# A nanobody against Immunity protein 50

A phenylalanine sits on a strand of Immunity protein 50, from Bacillaceae, with a valine and an isoleucine nearby and charged residues around them. This is the site our nanobody faces. Every structure and every effect on binding here comes from computational prediction, not measurement.

Target sequence: MWNDYFSDDKFISMIYSNVPPLKNLRIEKIEISREGDRITIGFDLPMFPDKPPKKWLEKGYSTAFIEIDFFDIKEVNIQSNESSYRGDIEINKDNEADIFTVRIIGTVKTSIKAGVGIIQSVKGY

Starting nanobody: DVQLQASGGGSVQAGGSLRLSCVASQNILSFILMGWYRQVPGSQRERVALIVYGRLVYAGSVEGRFTISRDNAKNSIYLQMNNLKPEDSAVYYCRASSDSVYWGQGTQVTVSS

A model of the two together, with the target as the first chain:
């Protein structure tokens, strides 16, 4: 599953019995910091966790939101003529080249190649 | 403006060790990414070892042989390079980034067989 490529996926693995595939997602943002060599993608996970944190239940949250940061950018292409982003996200890591490959297919078309991928945050709302 | 000064390069025999240092002109806690890249003539700079959000990330070719570390009080990061191989020969550049990317001048590492 896509989370297995991240060394920092413990929290995701704890809150989901089966980590969902990244299909038909609301994509809140794709941020490019070219001088910082950083790309952030922020999106809703397709289902609320079946083992959510206690604080999320106490607050009445119904959605899990994730931000993934990519550094050491080798390639970035973003194409869209729409104001609302929705699509599938494919995340793979080439074990030999040690490169993340990210594709977004939907109302926004994206390709990213990066040497570093980090799950920056997982939040409820 | 951020200044990064890299040092510690040199010539060693294969199997030897070197330690690189990079001193920043400002508080290194202000950077989300610091680390080392290397470049051979005619190639792009490649990632060697990074500290990103406090986590250590290594290129596969150096994992187990190289160790990145930092000393916040000295505004410095280090690269301990053990069991050096001829293919590790390159100019090593330190990098720091946040909203902007800063590079040091580089320090030459030469490993002879």

Numbering runs sequentially along each chain, without an antibody scheme. The nanobody's CDR1 and CDR2 loops cover target Phe71, and CDR2 also reaches Val116 and Ile118. CDR3 runs along target residues 35 to 38, while framework Tyr37 and Arg47 meet target Asp72. All mutations are in the nanobody, and each mutant is compared with the parent sequence, the best design so far.

## Arginine 95 to leucine

Predicted binding by the arginine 95 to leucine mutant surpasses that of the parent sequence. This CDR3 arginine forms a salt bridge with target Asp37, whereas leucine makes no lasting contact. However, nanobody Ser97 gains hydrogen bonds to target Arg34 and Asp37, so removing the long side chain may let the loop settle better. Leu95 is carried forward.

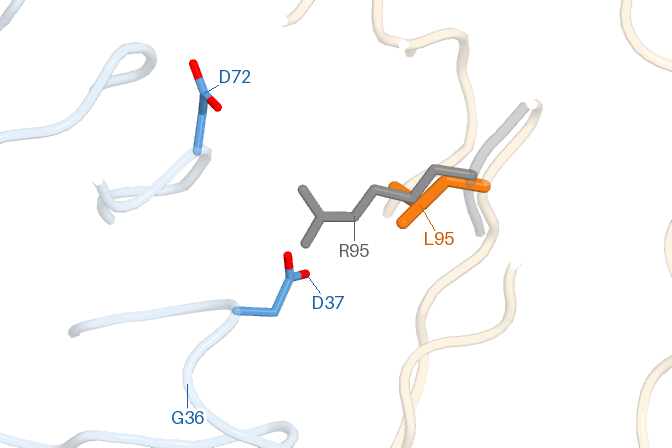
Arginine 95 to leucine near target Gly36, Asp37 and Asp72, with the old side chain gray, the new one orange and target residues blue. Dashes in these pictures mark polar contacts in a single prediction; some don't hold up in repeat predictions, and the text doesn't count them.

## Valine 52 to isoleucine, arginine 55 to leucine

The modeled complex suggests that valine 52 to isoleucine with arginine 55 to leucine leaves binding about the same. Both sit in CDR2. Ile52 touches target Phe71 and Ile118 as valine does, while Leu55 trades a salt bridge with target Asp8 for nonpolar contact with Ile118. The parent sequence stays.

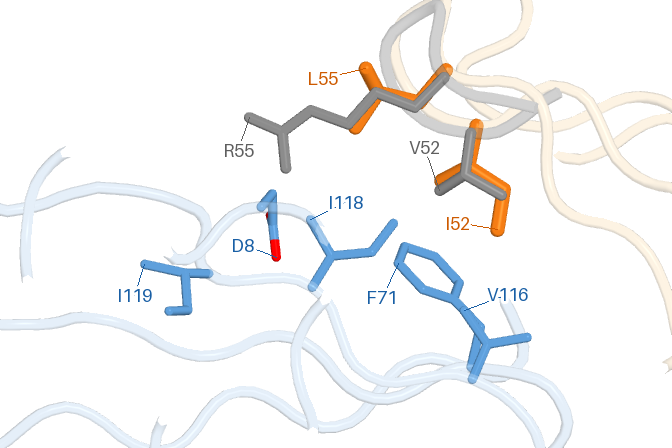
Valine 52 to isoleucine and arginine 55 to leucine, with target Asp8, Phe71, Val116 and Ile118.

## Tyrosine 53 to leucine, serine 100 to aspartate

I read tyrosine 53 to leucine with serine 100 to aspartate as a large predicted loss for binding. Tyr53, in CDR2, lies against target Phe71, Ile118 and Gln120 and hydrogen-bonds to Arg38 and Asp69. Leucine only grazes this surface. In CDR3, Asp100 puts a negative charge near target Glu35, so either mutation could be responsible.

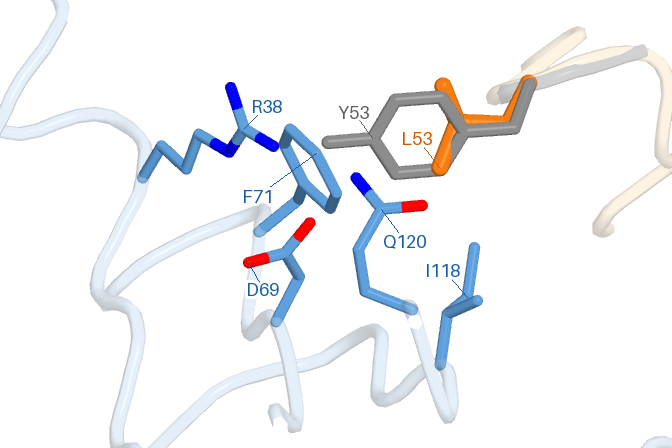
Tyrosine 53 to leucine, with target Arg38, Asp69, Phe71, Ile118 and Gln120.

## Alanine 59 to glutamate, serine 97 to threonine

The expected effect of alanine 59 to glutamate with serine 97 to threonine is weaker binding. Thr97 keeps serine's hydrogen bonds to target Arg34 and Asp37. Glu59, in CDR2, only brushes target Asp98, but neighboring nanobody Gly60 loses its backbone hydrogen bond to that aspartate. Repulsion between the acids is a possible cause.

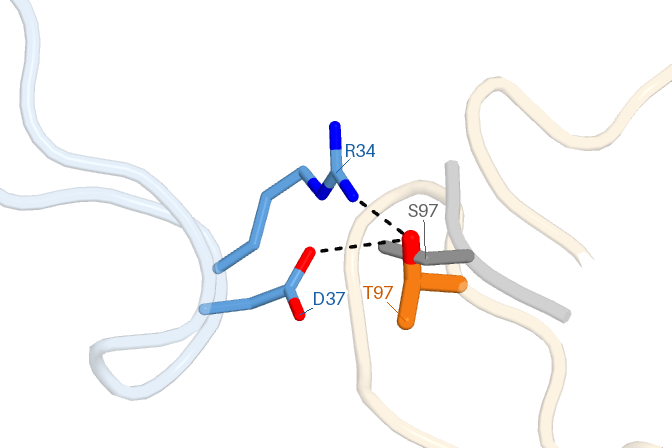
Serine 97 to threonine, with target Arg34 and Asp37.

## Tyrosine 53 to histidine, serine 100 to methionine

Computed binding by the tyrosine 53 to histidine, serine 100 to methionine mutant falls far behind that of the parent sequence. Histidine still reaches target Asp69, Phe71 and Gln120, but loses Arg38 and Ile118. Met100 gains contact with target Glu35. The smaller ring probably cannot span tyrosine's site, though methionine may contribute.

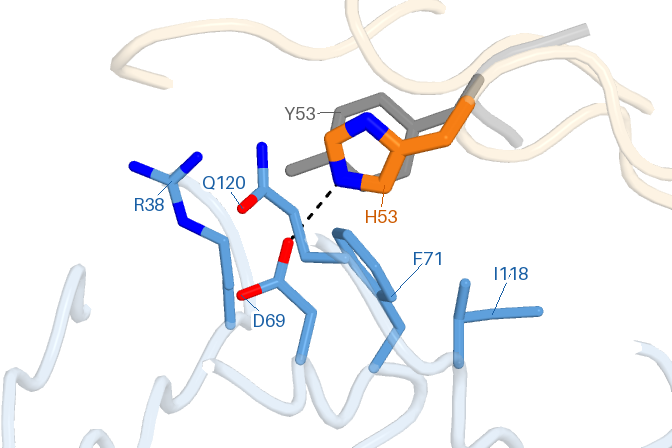
Tyrosine 53 to histidine, with target Arg38, Asp69, Phe71, Ile118 and Gln120.

## Tyrosine 53 to glutamate, serine 97 to tyrosine

In the model, tyrosine 53 to glutamate with serine 97 to tyrosine greatly loosens binding. The nanobody adopts a different pose, with Glu53 hydrogen-bonded to target Ser7. Tyr97 takes over much of the old Tyr53 site at target Asp69, Phe71, Ile118 and Gln120, hinting that this patch suits a tyrosine.

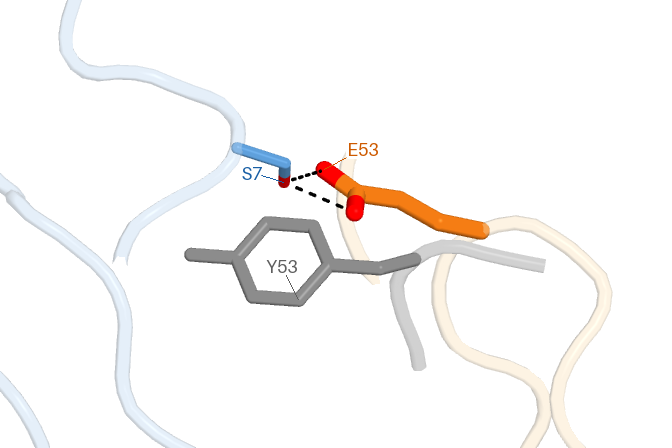
Tyrosine 53 to glutamate near target Ser7, with the old binder laid onto the new pose.

## Leucine 33 to phenylalanine, arginine 55 to glutamine

As I see it, leucine 33 to phenylalanine with arginine 55 to glutamine makes little predicted difference to binding. Phe33, in CDR1, rests on target Phe71 as leucine does. Gln55 replaces the salt bridge to target Asp8 with a hydrogen bond, again suggesting that this charge is dispensable. The parent sequence stays.

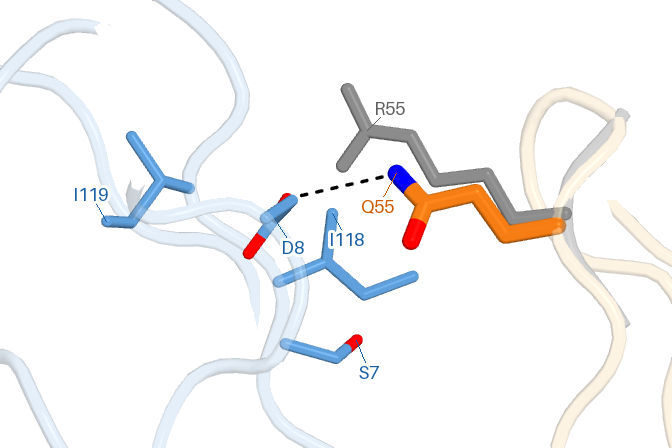
Arginine 55 to glutamine, with target Ser7, Asp8 and Ile118.

## Leucine 33 to isoleucine

Leucine 33 to isoleucine is expected to weaken binding. Both side chains touch target Phe71, so the contacts do not explain the result. Isoleucine branches closer to the backbone, which may fit less comfortably here.

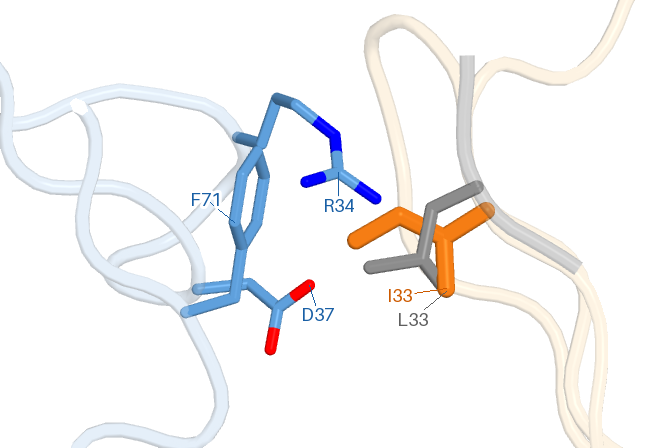
Leucine 33 to isoleucine, with target Arg34, Asp37 and Phe71.

## Tyrosine 53 to isoleucine, serine 100 to leucine

Predicted binding by the tyrosine 53 to isoleucine, serine 100 to leucine mutant trails the parent sequence by a wide margin. The model finds no reliable placement for the nanobody, so there are no new contacts to read. Chemically, isoleucine offers neither tyrosine's ring nor its hydroxyl.

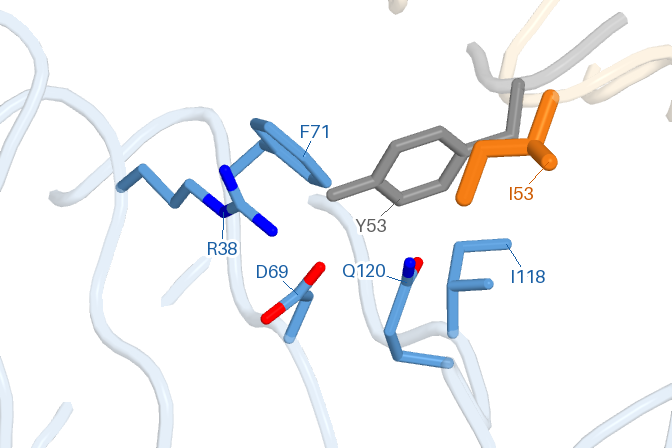
Tyrosine 53 to isoleucine, with target Arg38, Asp69, Phe71, Ile118 and Gln120.

## Tyrosine 53 to asparagine, aspartate 99 to lysine

The modeled complex suggests that tyrosine 53 to asparagine with aspartate 99 to lysine loosens binding sharply. The pose changes, and Asn53 leaves tyrosine's site for target Asp8. In CDR3, Asp99 only skims target Arg34, while Lys99 makes a backbone hydrogen bond to Arg38. Losing the ring may unseat the nanobody, though the charge reversal could also matter.

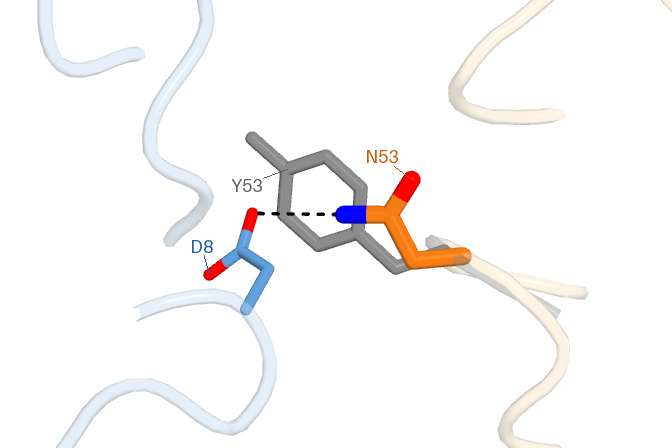
Tyrosine 53 to asparagine near target Asp8, with the old binder laid onto the new pose.

## Valine 57 to phenylalanine, leucine 95 to tyrosine

To my eye, valine 57 to phenylalanine with leucine 95 to tyrosine is a predicted gain for binding. In CDR2, valine touches only target Val116, while phenylalanine extends across the hydrophobic patch to Ile118. Tyr95 hydrogen-bonds to target Asp37, where leucine has no steady partner. Either could supply the gain, and both join the parent sequence.

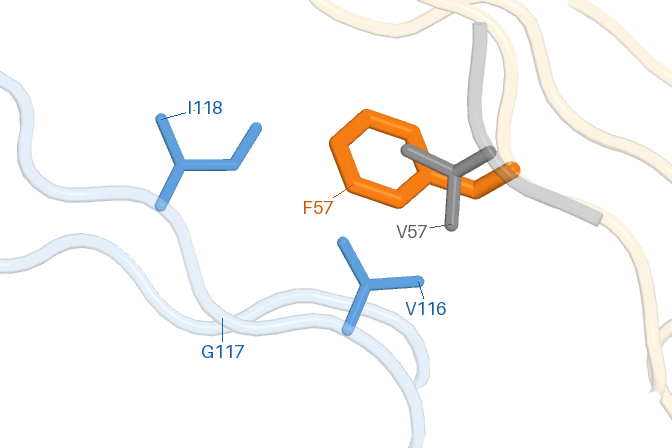
Valine 57 to phenylalanine, with target Val116, Gly117 and Ile118.

## Leucine 33 to valine, phenylalanine 57 to leucine

The expected effect of leucine 33 to valine with phenylalanine 57 to leucine is that binding weakens. Leu57 keeps target Val116 but loses Ile118. Val33 still touches target Phe71, yet shares isoleucine's early branching. Both are plausible costs.

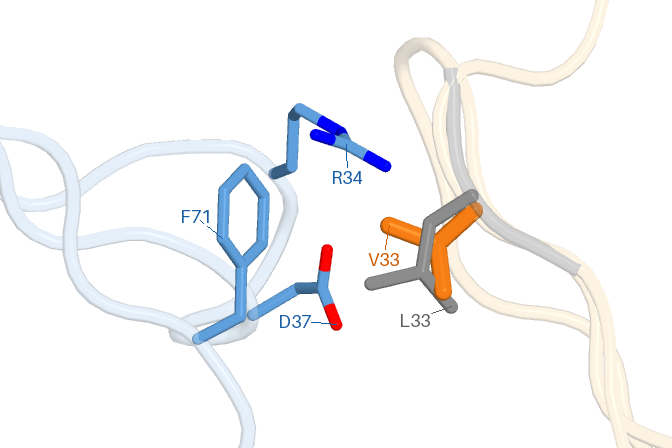
Leucine 33 to valine, with target Arg34, Asp37 and Phe71.

## Aspartate 99 to phenylalanine, valine 101 to threonine

Computed binding by the aspartate 99 to phenylalanine, valine 101 to threonine mutant resembles that of the parent sequence. Position 99 hardly meets target Arg34 with either side chain. Thr101 keeps valine's backbone hydrogen bond to target Glu35 and adds one through its hydroxyl. This end of CDR3 seems tolerant, and neither mutation is kept.

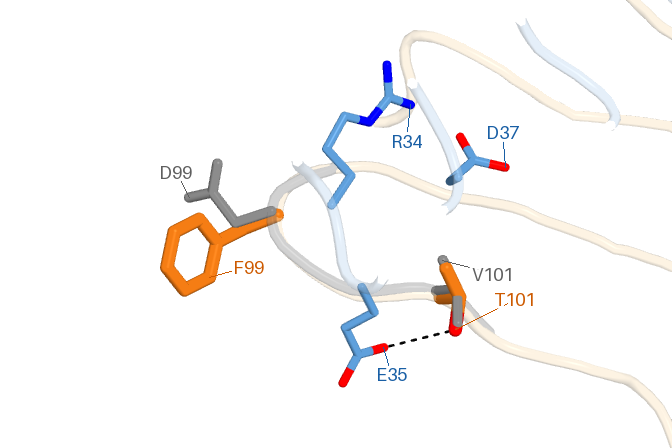
Valine 101 to threonine and aspartate 99 to phenylalanine, with target Arg34, Glu35 and Asp37.

## Tyrosine 53 to glutamate, arginine 55 to asparagine

In the model, tyrosine 53 to glutamate with arginine 55 to asparagine makes binding much looser. Glu53 holds only a hydrogen bond to target Gln120, and Asn55 lets go of target Ser7 and Asp8. Since other replacements at 55 are tolerated, the missing tyrosine is the likelier cause.

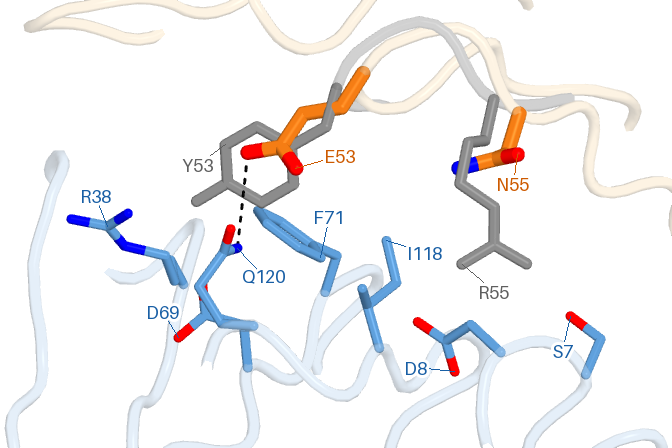
Tyrosine 53 to glutamate and arginine 55 to asparagine, with target Ser7, Asp8, Arg38, Asp69, Phe71, Ile118 and Gln120.

## Phenylalanine 57 to threonine, tyrosine 95 to arginine

I take phenylalanine 57 to threonine with tyrosine 95 to arginine as a predicted loss for binding. Thr57 touches target Val116 but falls short of Ile118. Arg95 restores the salt bridge with target Asp37, while nanobody Ser97 and Val101 lose some contact. As with the first mutant, that salt bridge does not guarantee a better interface.

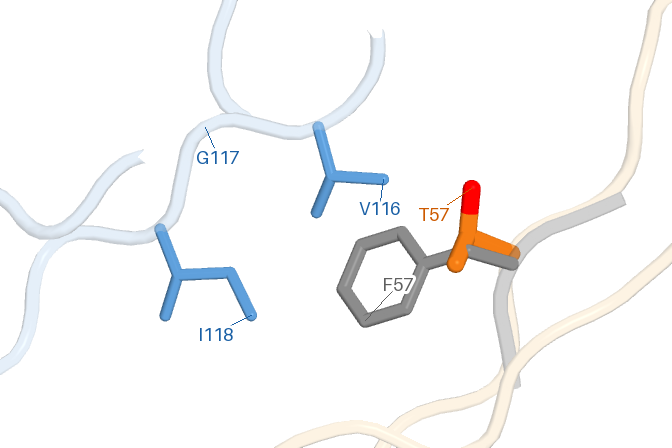
Phenylalanine 57 to threonine, with target Val116, Gly117 and Ile118.

## Valine 52 to isoleucine, serine 97 to methionine

Valine 52 to isoleucine with serine 97 to methionine is expected to strengthen binding. Ile52 adds target Val116 to its contacts with Phe71 and Ile118. Met97 gives up serine's hydrogen bonds, lies along target Arg34 and Asp37, and reaches Phe71. Broader nonpolar contact probably helps. Ile52 appeared earlier in a neutral pair, which hints at methionine without isolating it. Both are carried forward.

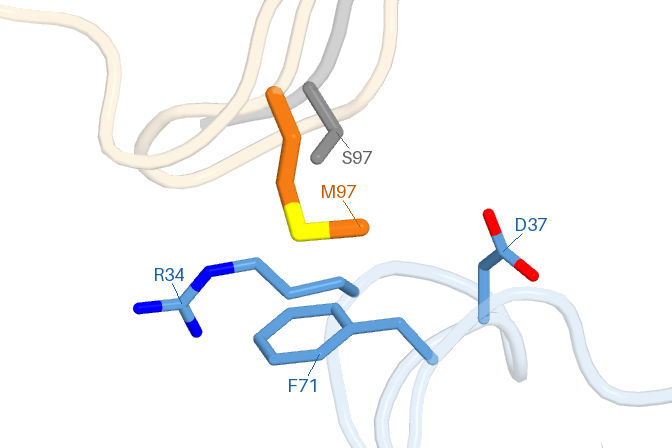
Serine 97 to methionine, with target Arg34, Asp37 and Phe71.

## Isoleucine 52 to aspartate, alanine 59 to valine

Predicted binding by the isoleucine 52 to aspartate, alanine 59 to valine mutant lags far behind that of the parent sequence. No dependable pose emerges. Aspartate would put a charge against hydrophobic target Phe71, Val116 and Ile118. That seems more disruptive than enlarging Ala59, which only brushes target Asp98.

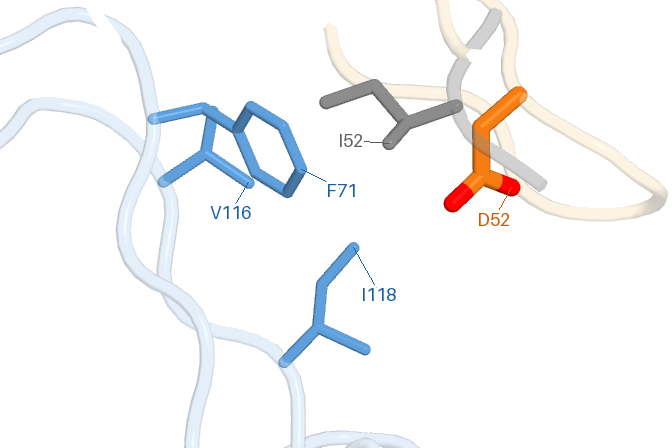
Isoleucine 52 to aspartate, with target Phe71, Val116 and Ile118, the mutant laid onto the earlier design's pose.

## The resulting design

The best design differs from the start by Ile52, Phe57, Tyr95 and Met97. It is predicted to bind far better, with a confidently modeled interface.

Final nanobody: DVQLQASGGGSVQAGGSLRLSCVASQNILSFILMGWYRQVPGSQRERVALIIYGRLFYAGSVEGRFTISRDNAKNSIYLQMNNLKPEDSAVYYCYAMSDSVYWGQGTQVTVSS

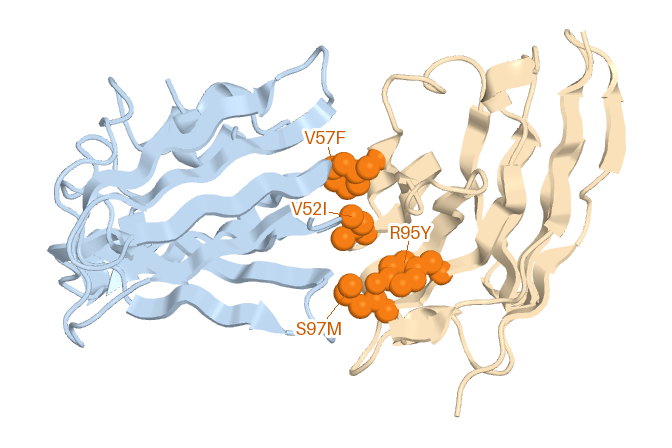
The whole final complex, with the target pale blue, the nanobody pale orange and side chains that differ from the start as orange spheres.

## What this target wants

The predictions favor nonpolar cover over target Phe71, Val116 and Ile118, supplied by nanobody Leu33, Ile52, Phe57 and Met97. They most consistently favor Tyr53, whose ring meets this patch while its hydroxyl reaches target Arg38 and Asp69. Every mutant lacking it fares far worse, though each carries a second mutation.

At the polar edge, the favored design has nanobody Tyr95 hydrogen-bonding to target Asp37. Framework Tyr37 and Arg47 hold target Asp72, with Arg47 also pairing with Asp98, but neither is tested by mutation. Nanobody positions 55, 99 and 101 appear more forgiving.

The predictions argue against replacing Tyr53, a charge at 52, early branching at 33, smaller side chains at 57 and arginine at 95. More tentatively, they discourage acids at 59 and 100, which face the target's own acids.